# Fitting a nanobody to an acidic patch on a Bet v I/Major latex protein domain

The surface this nanobody (VHH) covers has two parts: a short loop carrying a proline and a glutamate, and a neighboring helix where acidic side chains mix with an arginine, an asparagine and some hydrophobic residues. It belongs to a Bet v I/Major latex protein domain-containing protein from Brassiceae.

Target: MVRATMQSSMVGEIETTIEIKAPAQKYYHMLTGKPKDLPKASPENLQRCDVLEGEPGNVGRIIFWNYVTDGQPKVMEERIEALEPKKNLMVSRVIGGDLMKEFKNFFLTIQATPKQRGPGSFVKCQLKYEKIDKKVADPEDILVLFVNASRDMDEMLSSEF

Starting nanobody: DVQLVESGGGLVQPGGSLRLSCAASGFTISTYRMSWFRQAPGKEREFIGAIPSYSGVTLYADSEKGRFTISRDNSKNTLYLQMNSLRPEDTAVYYCAARNYLTGSGRNDYDYWGQGTLVTVSS

Predicted complex (target, then binder):
């Protein structure tokens, strides 16, 4: 029957990578250990961060975000599902907020990797998700949010040298 | 036609003060993140600080150590950088830059850059 094809087309994965000047470990530490600094660096994109459960840098931590995409204020709750500090990698799952109106099983993987030569790093954000309806657009606005916030983070992290 | 024009650079003695201006035309600075950068000879461009478009809270690089103040006057469409207690290592070309996240084009860079104004701190 045709049902399986429709369900397959609802699972998606998109990603983007940017180059930053800051060391990968500093980016990772700010993202995972000092999430409340993100609204300070990038208030146009991330307006509020509340740690609802857990300690900074812990799996199972729940974070609430007020964020802006396409000029629209939105909210997200995410749970940290995995941390690999040696790889500067974090996986989180969206458990509440505006994304849940269109998606389920929504995961973000963010990893910072040192450049092989010279200073600086690459930072990648990968989104894996399932759309609740086939007409739902891919969440490219979340990748734009990631790029904008990461550039602002980089300005603050690079100035610490 | 969009333009950012820095002015106020020049030669100043160590310990002196200088105020830079960045006059914008072709857009309204109040809806942009407005930033100051500098580039010393042989070095990479360095972030000084910014006034976010959403918040009135000014951001400063740690390297400034409280000597610089960024402000803006929306009625004159102009951004300012007040520099005090200047040192020879502050010698650089100073740039202003503007970014609007709603236009989407500046994901990897600022939307507009000025041409720069030279500040020389020397006895």
């Amino acid at each position: 029957m045709v049902r399986a094809t429709m369900q397959s087309s609802m699972v998606g994965e998109i990603e983007t990578t940017i180059e930053i000047k800051a060391p990968a470990q500093k980016y990772y530490h700010m993202l995972t250990g000092k999430p409340k600094d993100l609204p300070k660096a990038s208030p146009e994109n991330l307006q509020r961060c509340d740690v609802l459960e857990g300690e900074p840098g812990n799996v199972g931590r729940i974070i609430f975000w007020n964020y802006v995409t396409d000029g629209q204020p939105k909210v997200m709750e995410e749970r940290i599902e995995a941390l690999e500090p040696k790889k500067n990698l974090m996986v989180s799952r969206v458990i509440g907020g505006d994304l849940m109106k269109e998606f389920k099983n929504f995961f973000l993987t963010i990893q910072a990797t040192p450049k092989q030569r010279g200073p600086g790093s690459f930072v990648k954000c990968q989104l894996k998700y399932e759309k609740i309806d086939k007409k739902v657009a891919d969440p490219e606005d979340i990748l734009v949010l990631f790029v904008n916030a990461s550039r602002d983070m980089d300005e603050m992290l690079s100035s610490e040298f | 036609d969009v333009q950012l024009v820095e002015s106020g650079g020049g030669l100043v003695q160590p310990g002196g003060s200088l105020r830079l201006s960045c006059a914008a035309s072709g857009f309204t600075i109040s809806t942009y993140r407005m930033s100051w950068f500098r580039q010393a000879p042989g070095k990479e461009r360095e972030f000084i600080g910014a006034i976010p478009s959403y918040s009135g809270v000014t951001l400063y690089a740690d390297s400034e150590k409280g000597r610089f103040t960024i402000s803006r006057d929306n009625s004159k469409n102009t951004l300012y950088l007040q520099m005090n207690s200047l040192r020879p290592e502050d010698t650089a070309v100073y740039y202003c830059a503007a970014r609007n996240y709603l236009t989407g084009s500046g994901r990897n860079d600022y939307d507009y850059w000025g041409q720069g104004t030279l500040v020389t701190v020397s006895s």

None of these binders has been made or assayed; structures and outcomes alike are computed. Numbering runs sequentially along each chain, not by an antibody scheme. Each trial mutates the template, meaning the best binder so far, and is compared with it.

## Trial 1: Pro52Gly and Leu59Tyr

Both mutations lie in CDR2, where Pro52 rests against target Pro43 and Glu44, and Leu59 against target Ala41. With this pair, predicted binding gets much worse, and no reliable complex emerges. Glycine may loosen the loop, or tyrosine may crowd the interface.

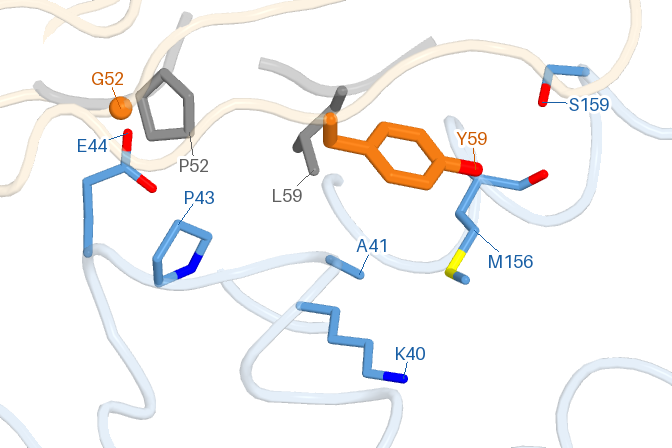
Pro52Gly and Leu59Tyr, old side chains in gray and new in orange, with target residues including Ala41, Pro43 and Glu44 in blue. These views use one predicted model apiece and draw its polar contacts as dashes; only those that persist from model to model count as bonds in the text.

## Trial 2: Tyr54Gly and Leu59Tyr

In CDR2, Tyr54 lies against target Glu44, while Leu59 touches target Ala41. This variant is predicted to be a far weaker binder than the template, and its placement is uncertain. Leu59Tyr is common to both losses, but each also introduces a glycine, so the blame stays open.

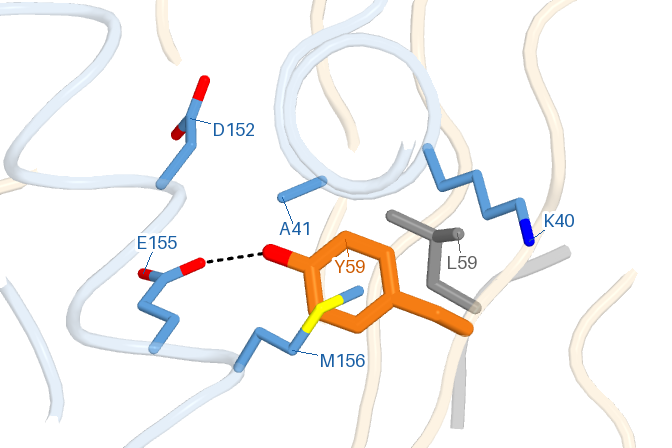
Leu59Tyr with target Lys40, Ala41 and Met156.

## Trial 3: Arg33Thr and Arg107Leu

Arg33 of CDR1 forms salt bridges with target Glu44, Asp152 and Glu155 and hydrogen-bonds to the target's Ala41 backbone. Arg107 of CDR3 only grazes target Val147, Asn148 and Arg151. The prediction is a much worse binder, with no dependable docking. Losing Arg33, which links the target's loop and helix, is the likelier cause, though it is not isolated here.

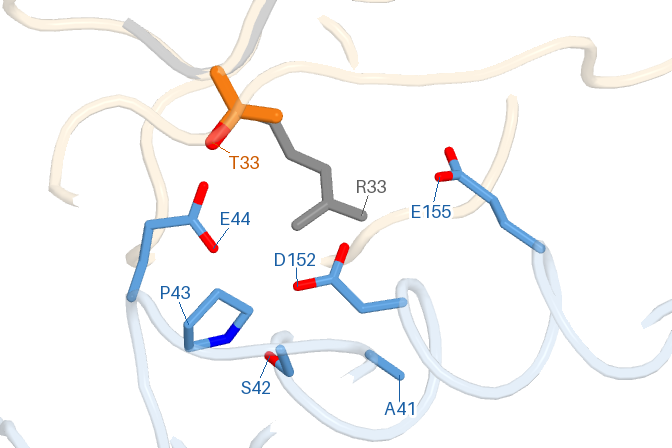
Arg33Thr, overlaid on the template's pose, with target Glu44, Asp152 and Glu155.

## Trial 4: Tyr54Phe and Tyr101Ala

Tyr54 contacts target Glu44. Tyr101, in CDR3, sits against target Glu44 and Asn148 and hydrogen-bonds to Asp152. The computed verdict is strongly detrimental, and the binding mode is unresolved. Removing a whole ring at 101 plausibly costs more than removing a hydroxyl at 54, but either could contribute.

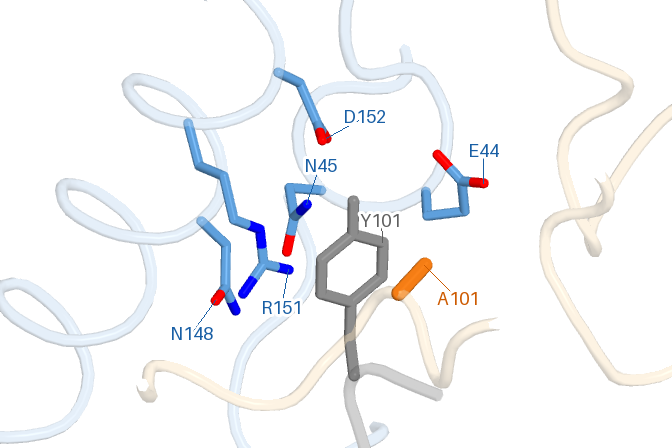
Tyr101Ala with target Glu44, Asn148 and Asp152.

## Trial 5: Tyr110His

Tyr110 of CDR3 leans on target Glu155 and hydrogen-bonds to it. In predicted binding, Tyr110His is a big step backward from the template. Without a trustworthy structure, it is unclear whether that contact matters or histidine simply fits poorly here.

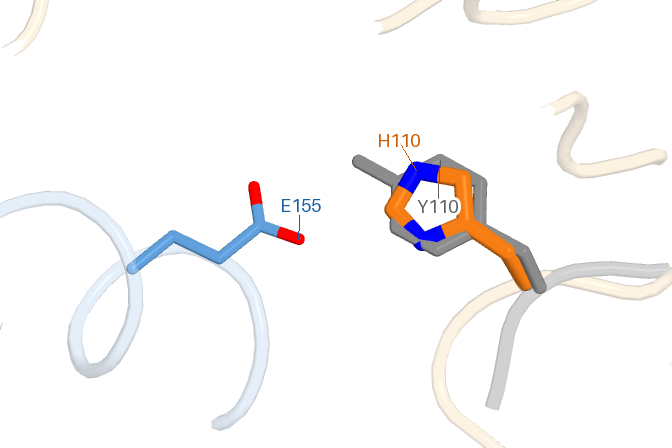
Tyr110His, overlaid on the template's pose, with target Glu155.

## Trial 6: Tyr101Leu

This mutation replaces the CDR3 ring that meets target Glu44, Asn148 and Asp152. In silico, it looks like a major downgrade, leaving no well-defined complex. Leucine has neither a flat ring nor a hydroxyl to offer Asp152, which suggests that hydrophobic bulk is not enough in this polar spot.

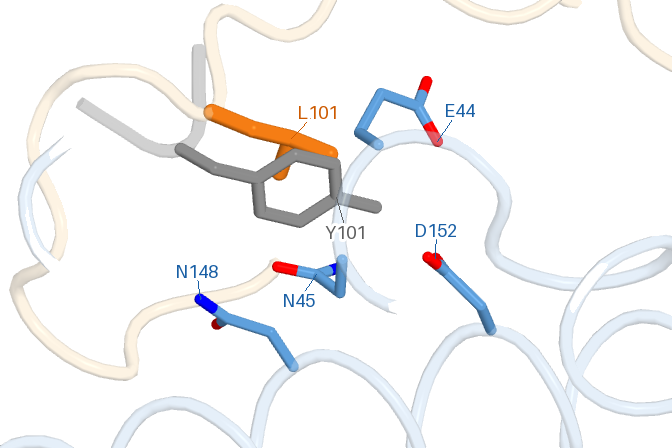
Tyr101Leu with target Glu44, Asn148 and Asp152.

## Trial 7: Pro52Thr

Threonine replaces the CDR2 proline touching target Pro43 and Glu44. Modelled binding gets much worse.

Thr52 keeps both contacts, but the binder shifts. Its Tyr101 gains packing against target Asp152 and a backbone hydrogen bond with Asn148, and its Ser105 gains a backbone hydrogen bond with target Arg151. These additions do not explain the loss; proline may be holding CDR2 in a useful shape.

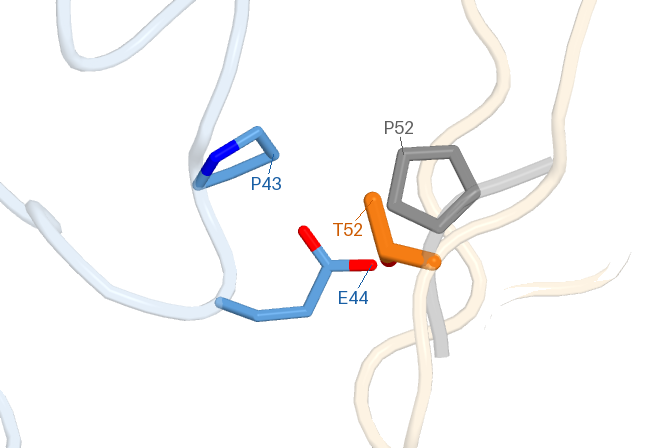
Pro52Thr with target Pro43 and Glu44.

## Trial 8: Tyr54Pro

Proline replaces the CDR2 tyrosine lying against target Glu44. The variant is expected to bind far more weakly than the template. Pro54 still touches Glu44, and binder Asn108 now reaches target Arg151, so the contacts offer no explanation. Perhaps proline's restricted backbone and missing amide hydrogen suit this position poorly.

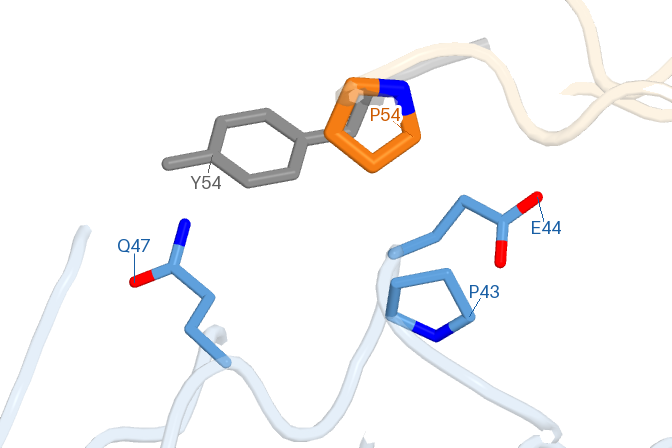
Tyr54Pro with target Pro43, Glu44 and Gln47.

## Trial 9: Ser53Phe and Tyr110Arg

Ser53 of CDR2 makes a backbone hydrogen bond with target Glu44, and Tyr110 of CDR3 engages target Glu155. The prediction is a better binder, and this pair becomes the template.

Phe53 keeps the backbone bond and adds packing against Glu44, while Arg110 has no lasting contact with the target. Elsewhere in the binder, Arg99 gains a salt bridge to target Glu155, Tyr101 a hydrogen bond to target Glu44, and Arg33 packing against target Asp152. The ring's extra surface may help, as may more positive charge near an acidic patch, but neither mutation can take sole credit. Tyr110's bond to Glu155 is evidently dispensable in this setting.

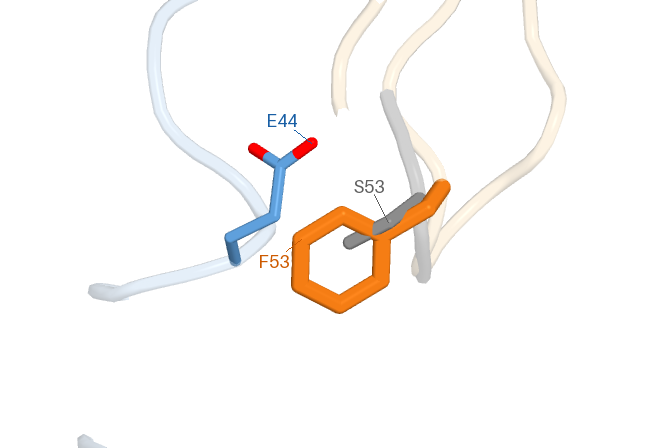
Ser53Phe with target Glu44.

## Trial 10: Leu102Asn

In the new template, Leu102 of CDR3 nestles against target Val147 and makes a backbone hydrogen bond with Asn148. The computed verdict is heavily detrimental. Asn102 holds no stable target contact, and the binder's framework Phe47 loses touch with target Met156. A polar amide is probably a poor partner for valine's hydrocarbon surface.

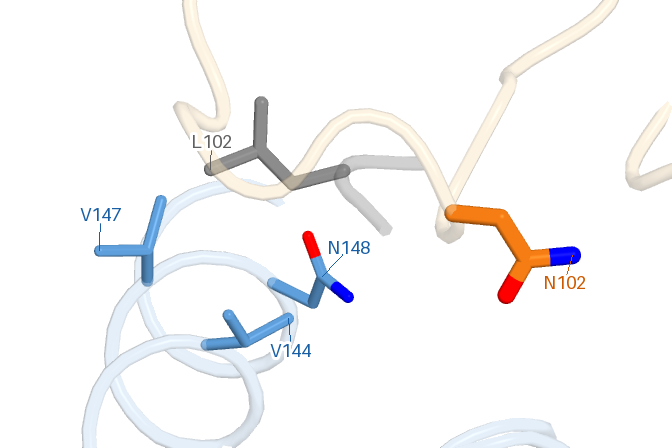
Leu102Asn with target Val144, Val147 and Asn148.

## Trial 11: Tyr54Gln

Tyr54 of CDR2 now spans target Pro43, Glu44 and Gln47. In predicted binding, Tyr54Gln is an improvement over the template, and it is carried forward.

Gln54 gives up Gln47, stays against Pro43 and Glu44, and adds a backbone hydrogen bond with Glu44. Binder Phe47 also picks up target Ser159. A slimmer, flexible side chain may let the two loops settle into better hydrogen-bonding geometry.

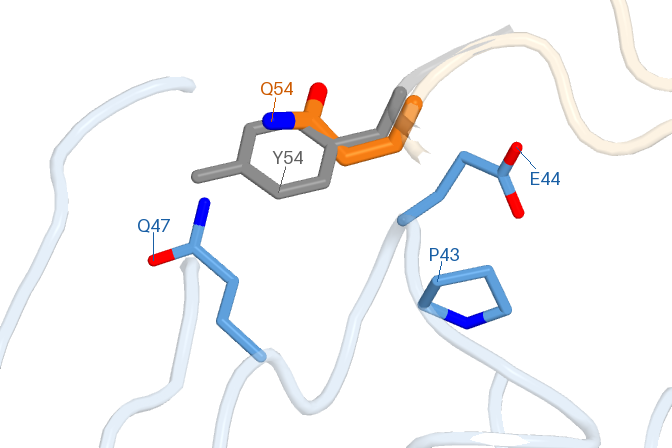
Tyr54Gln with target Pro43, Glu44 and Gln47.

## Trial 12: Phe53Arg and Arg99Tyr

Phe53 holds target Glu44 through packing and a backbone bond. Arg99 of CDR3 forms salt bridges with target Asp152 and Glu155, although it lies against the target's like-charged Arg151. In silico, the pair looks like a severe downgrade, with no credible bound arrangement. Losing the salt bridges may outweigh any relief from repulsion, though losing Phe53 could also matter.

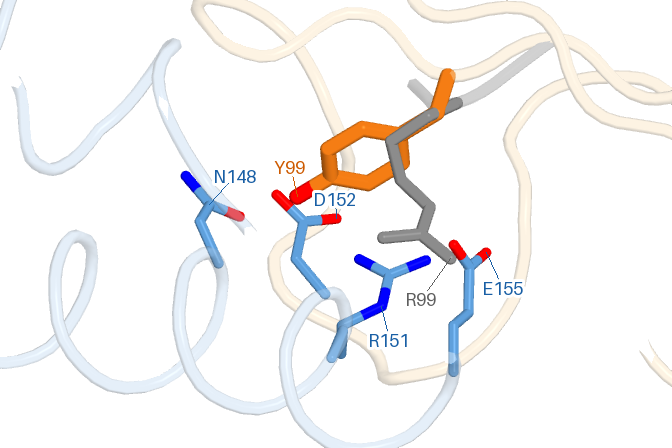
Arg99Tyr, overlaid on the template's pose, with target Arg151, Asp152 and Glu155.

## Trial 13: Pro52Gly

Glycine, this time alone, replaces the CDR2 proline that now rests on target Pro43. Predicted binding falls sharply.

Gly52 only brushes target Glu44. Binder Gln54 and Ser55 come away from Pro43, and Arg33 loses its salt bridge to Glu44. New hydrogen bonds from Ser55 to Glu44, and contact between binder Leu59 and Pro43, do not compensate. The rearrangement suggests that proline organizes its neighbors.

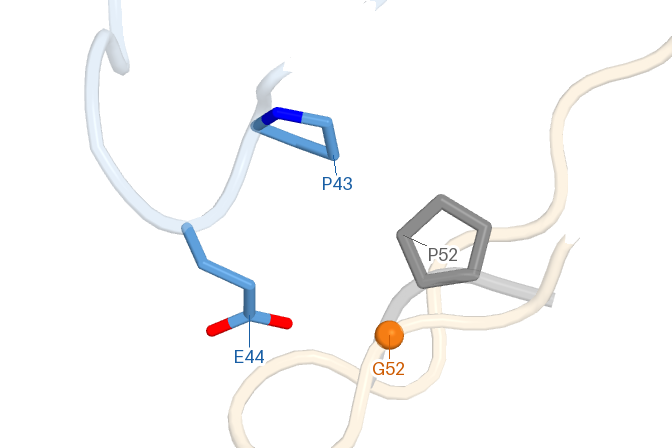
Pro52Gly with target Pro43 and Glu44.

## Trial 14: Pro52Tyr

Here a large aromatic takes Pro52's place beside target Pro43. The variant is modelled as a far weaker binder than the template and cannot be placed with certainty. Tyrosine may be too bulky, and like threonine and glycine it lacks proline's backbone constraint.

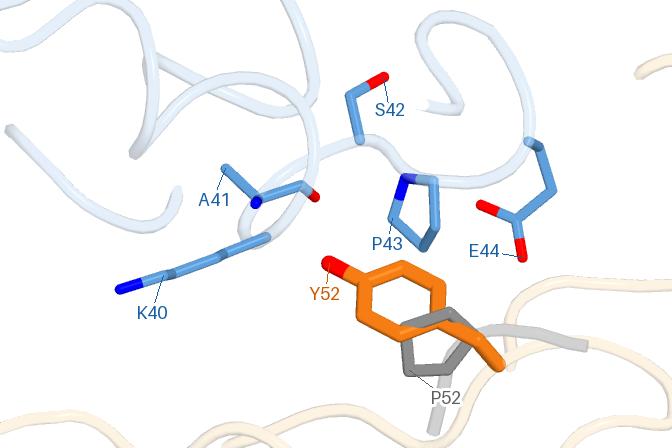
Pro52Tyr, overlaid on the template's pose, with target Ala41, Pro43 and Glu44.

## Trial 15: Arg33Asn and Ser35Gly

In CDR1, Arg33 ties together target Ala41, Glu44, Asp152 and Glu155, while Ser35 only skims Glu155. The prediction is a much worse binder with no settled orientation, so the template stands. Short, neutral asparagine cannot form arginine's salt bridges, a likely cause, although Ser35Gly may contribute.

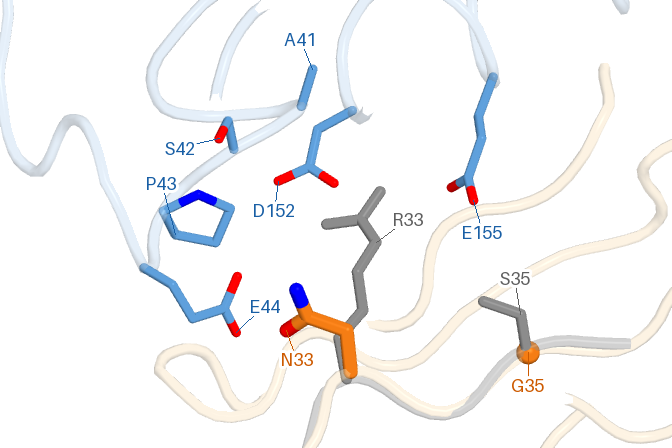
Arg33Asn and Ser35Gly, overlaid on the template's pose, with target Glu44, Asp152 and Glu155.

## What this target wants from a binder

The best design carries Ser53Phe, Tyr54Gln and Tyr110Arg, and is predicted to bind far better than the start, with a confidently modelled interface.

Final nanobody: DVQLVESGGGLVQPGGSLRLSCAASGFTISTYRMSWFRQAPGKEREFIGAIPFQSGVTLYADSEKGRFTISRDNSKNTLYLQMNSLRPEDTAVYYCAARNYLTGSGRNDRDYWGQGTLVTVSS

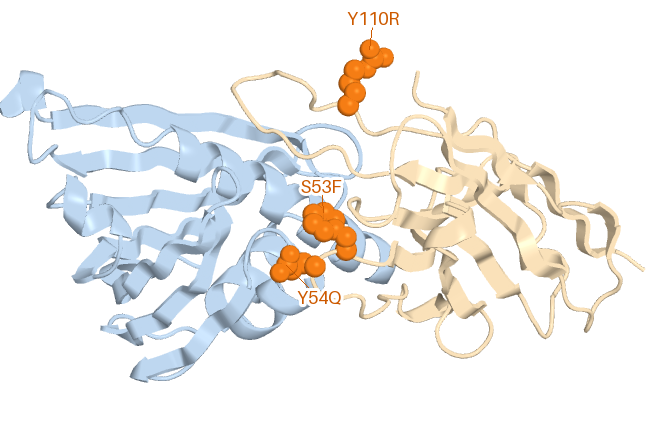
The whole final complex, target in pale blue and binder in pale orange, with the Ser53Phe, Tyr54Gln and Tyr110Arg side chains as orange spheres.

The predictions favor long, positive side chains facing the target's acidic cluster of Glu44, Asp152 and Glu155. Binder Arg33 and Arg99 fill that role, though neither is mutated alone. Beside them, the models prefer a hydrogen-bonding aromatic at 101 and hydrophobic leucine at 102 against target Val147. Framework Phe47 covers the helix farther along, around target Met156.

Against the target's Pro43 and Glu44, the favored CDR2 has rigid proline at 52, phenylalanine at 53 (supported only together with Arg110) and flexible, polar glutamine at 54, the latter two making backbone hydrogen bonds with Glu44.

The predictions argue against replacing binder Pro52, removing the salt-bridging arginines, swapping Tyr101 for an aliphatic residue, or introducing proline at 54, asparagine at 102 or histidine at 110. They also show that added contacts can accompany a large loss, so check what a mutation does to the surrounding loop.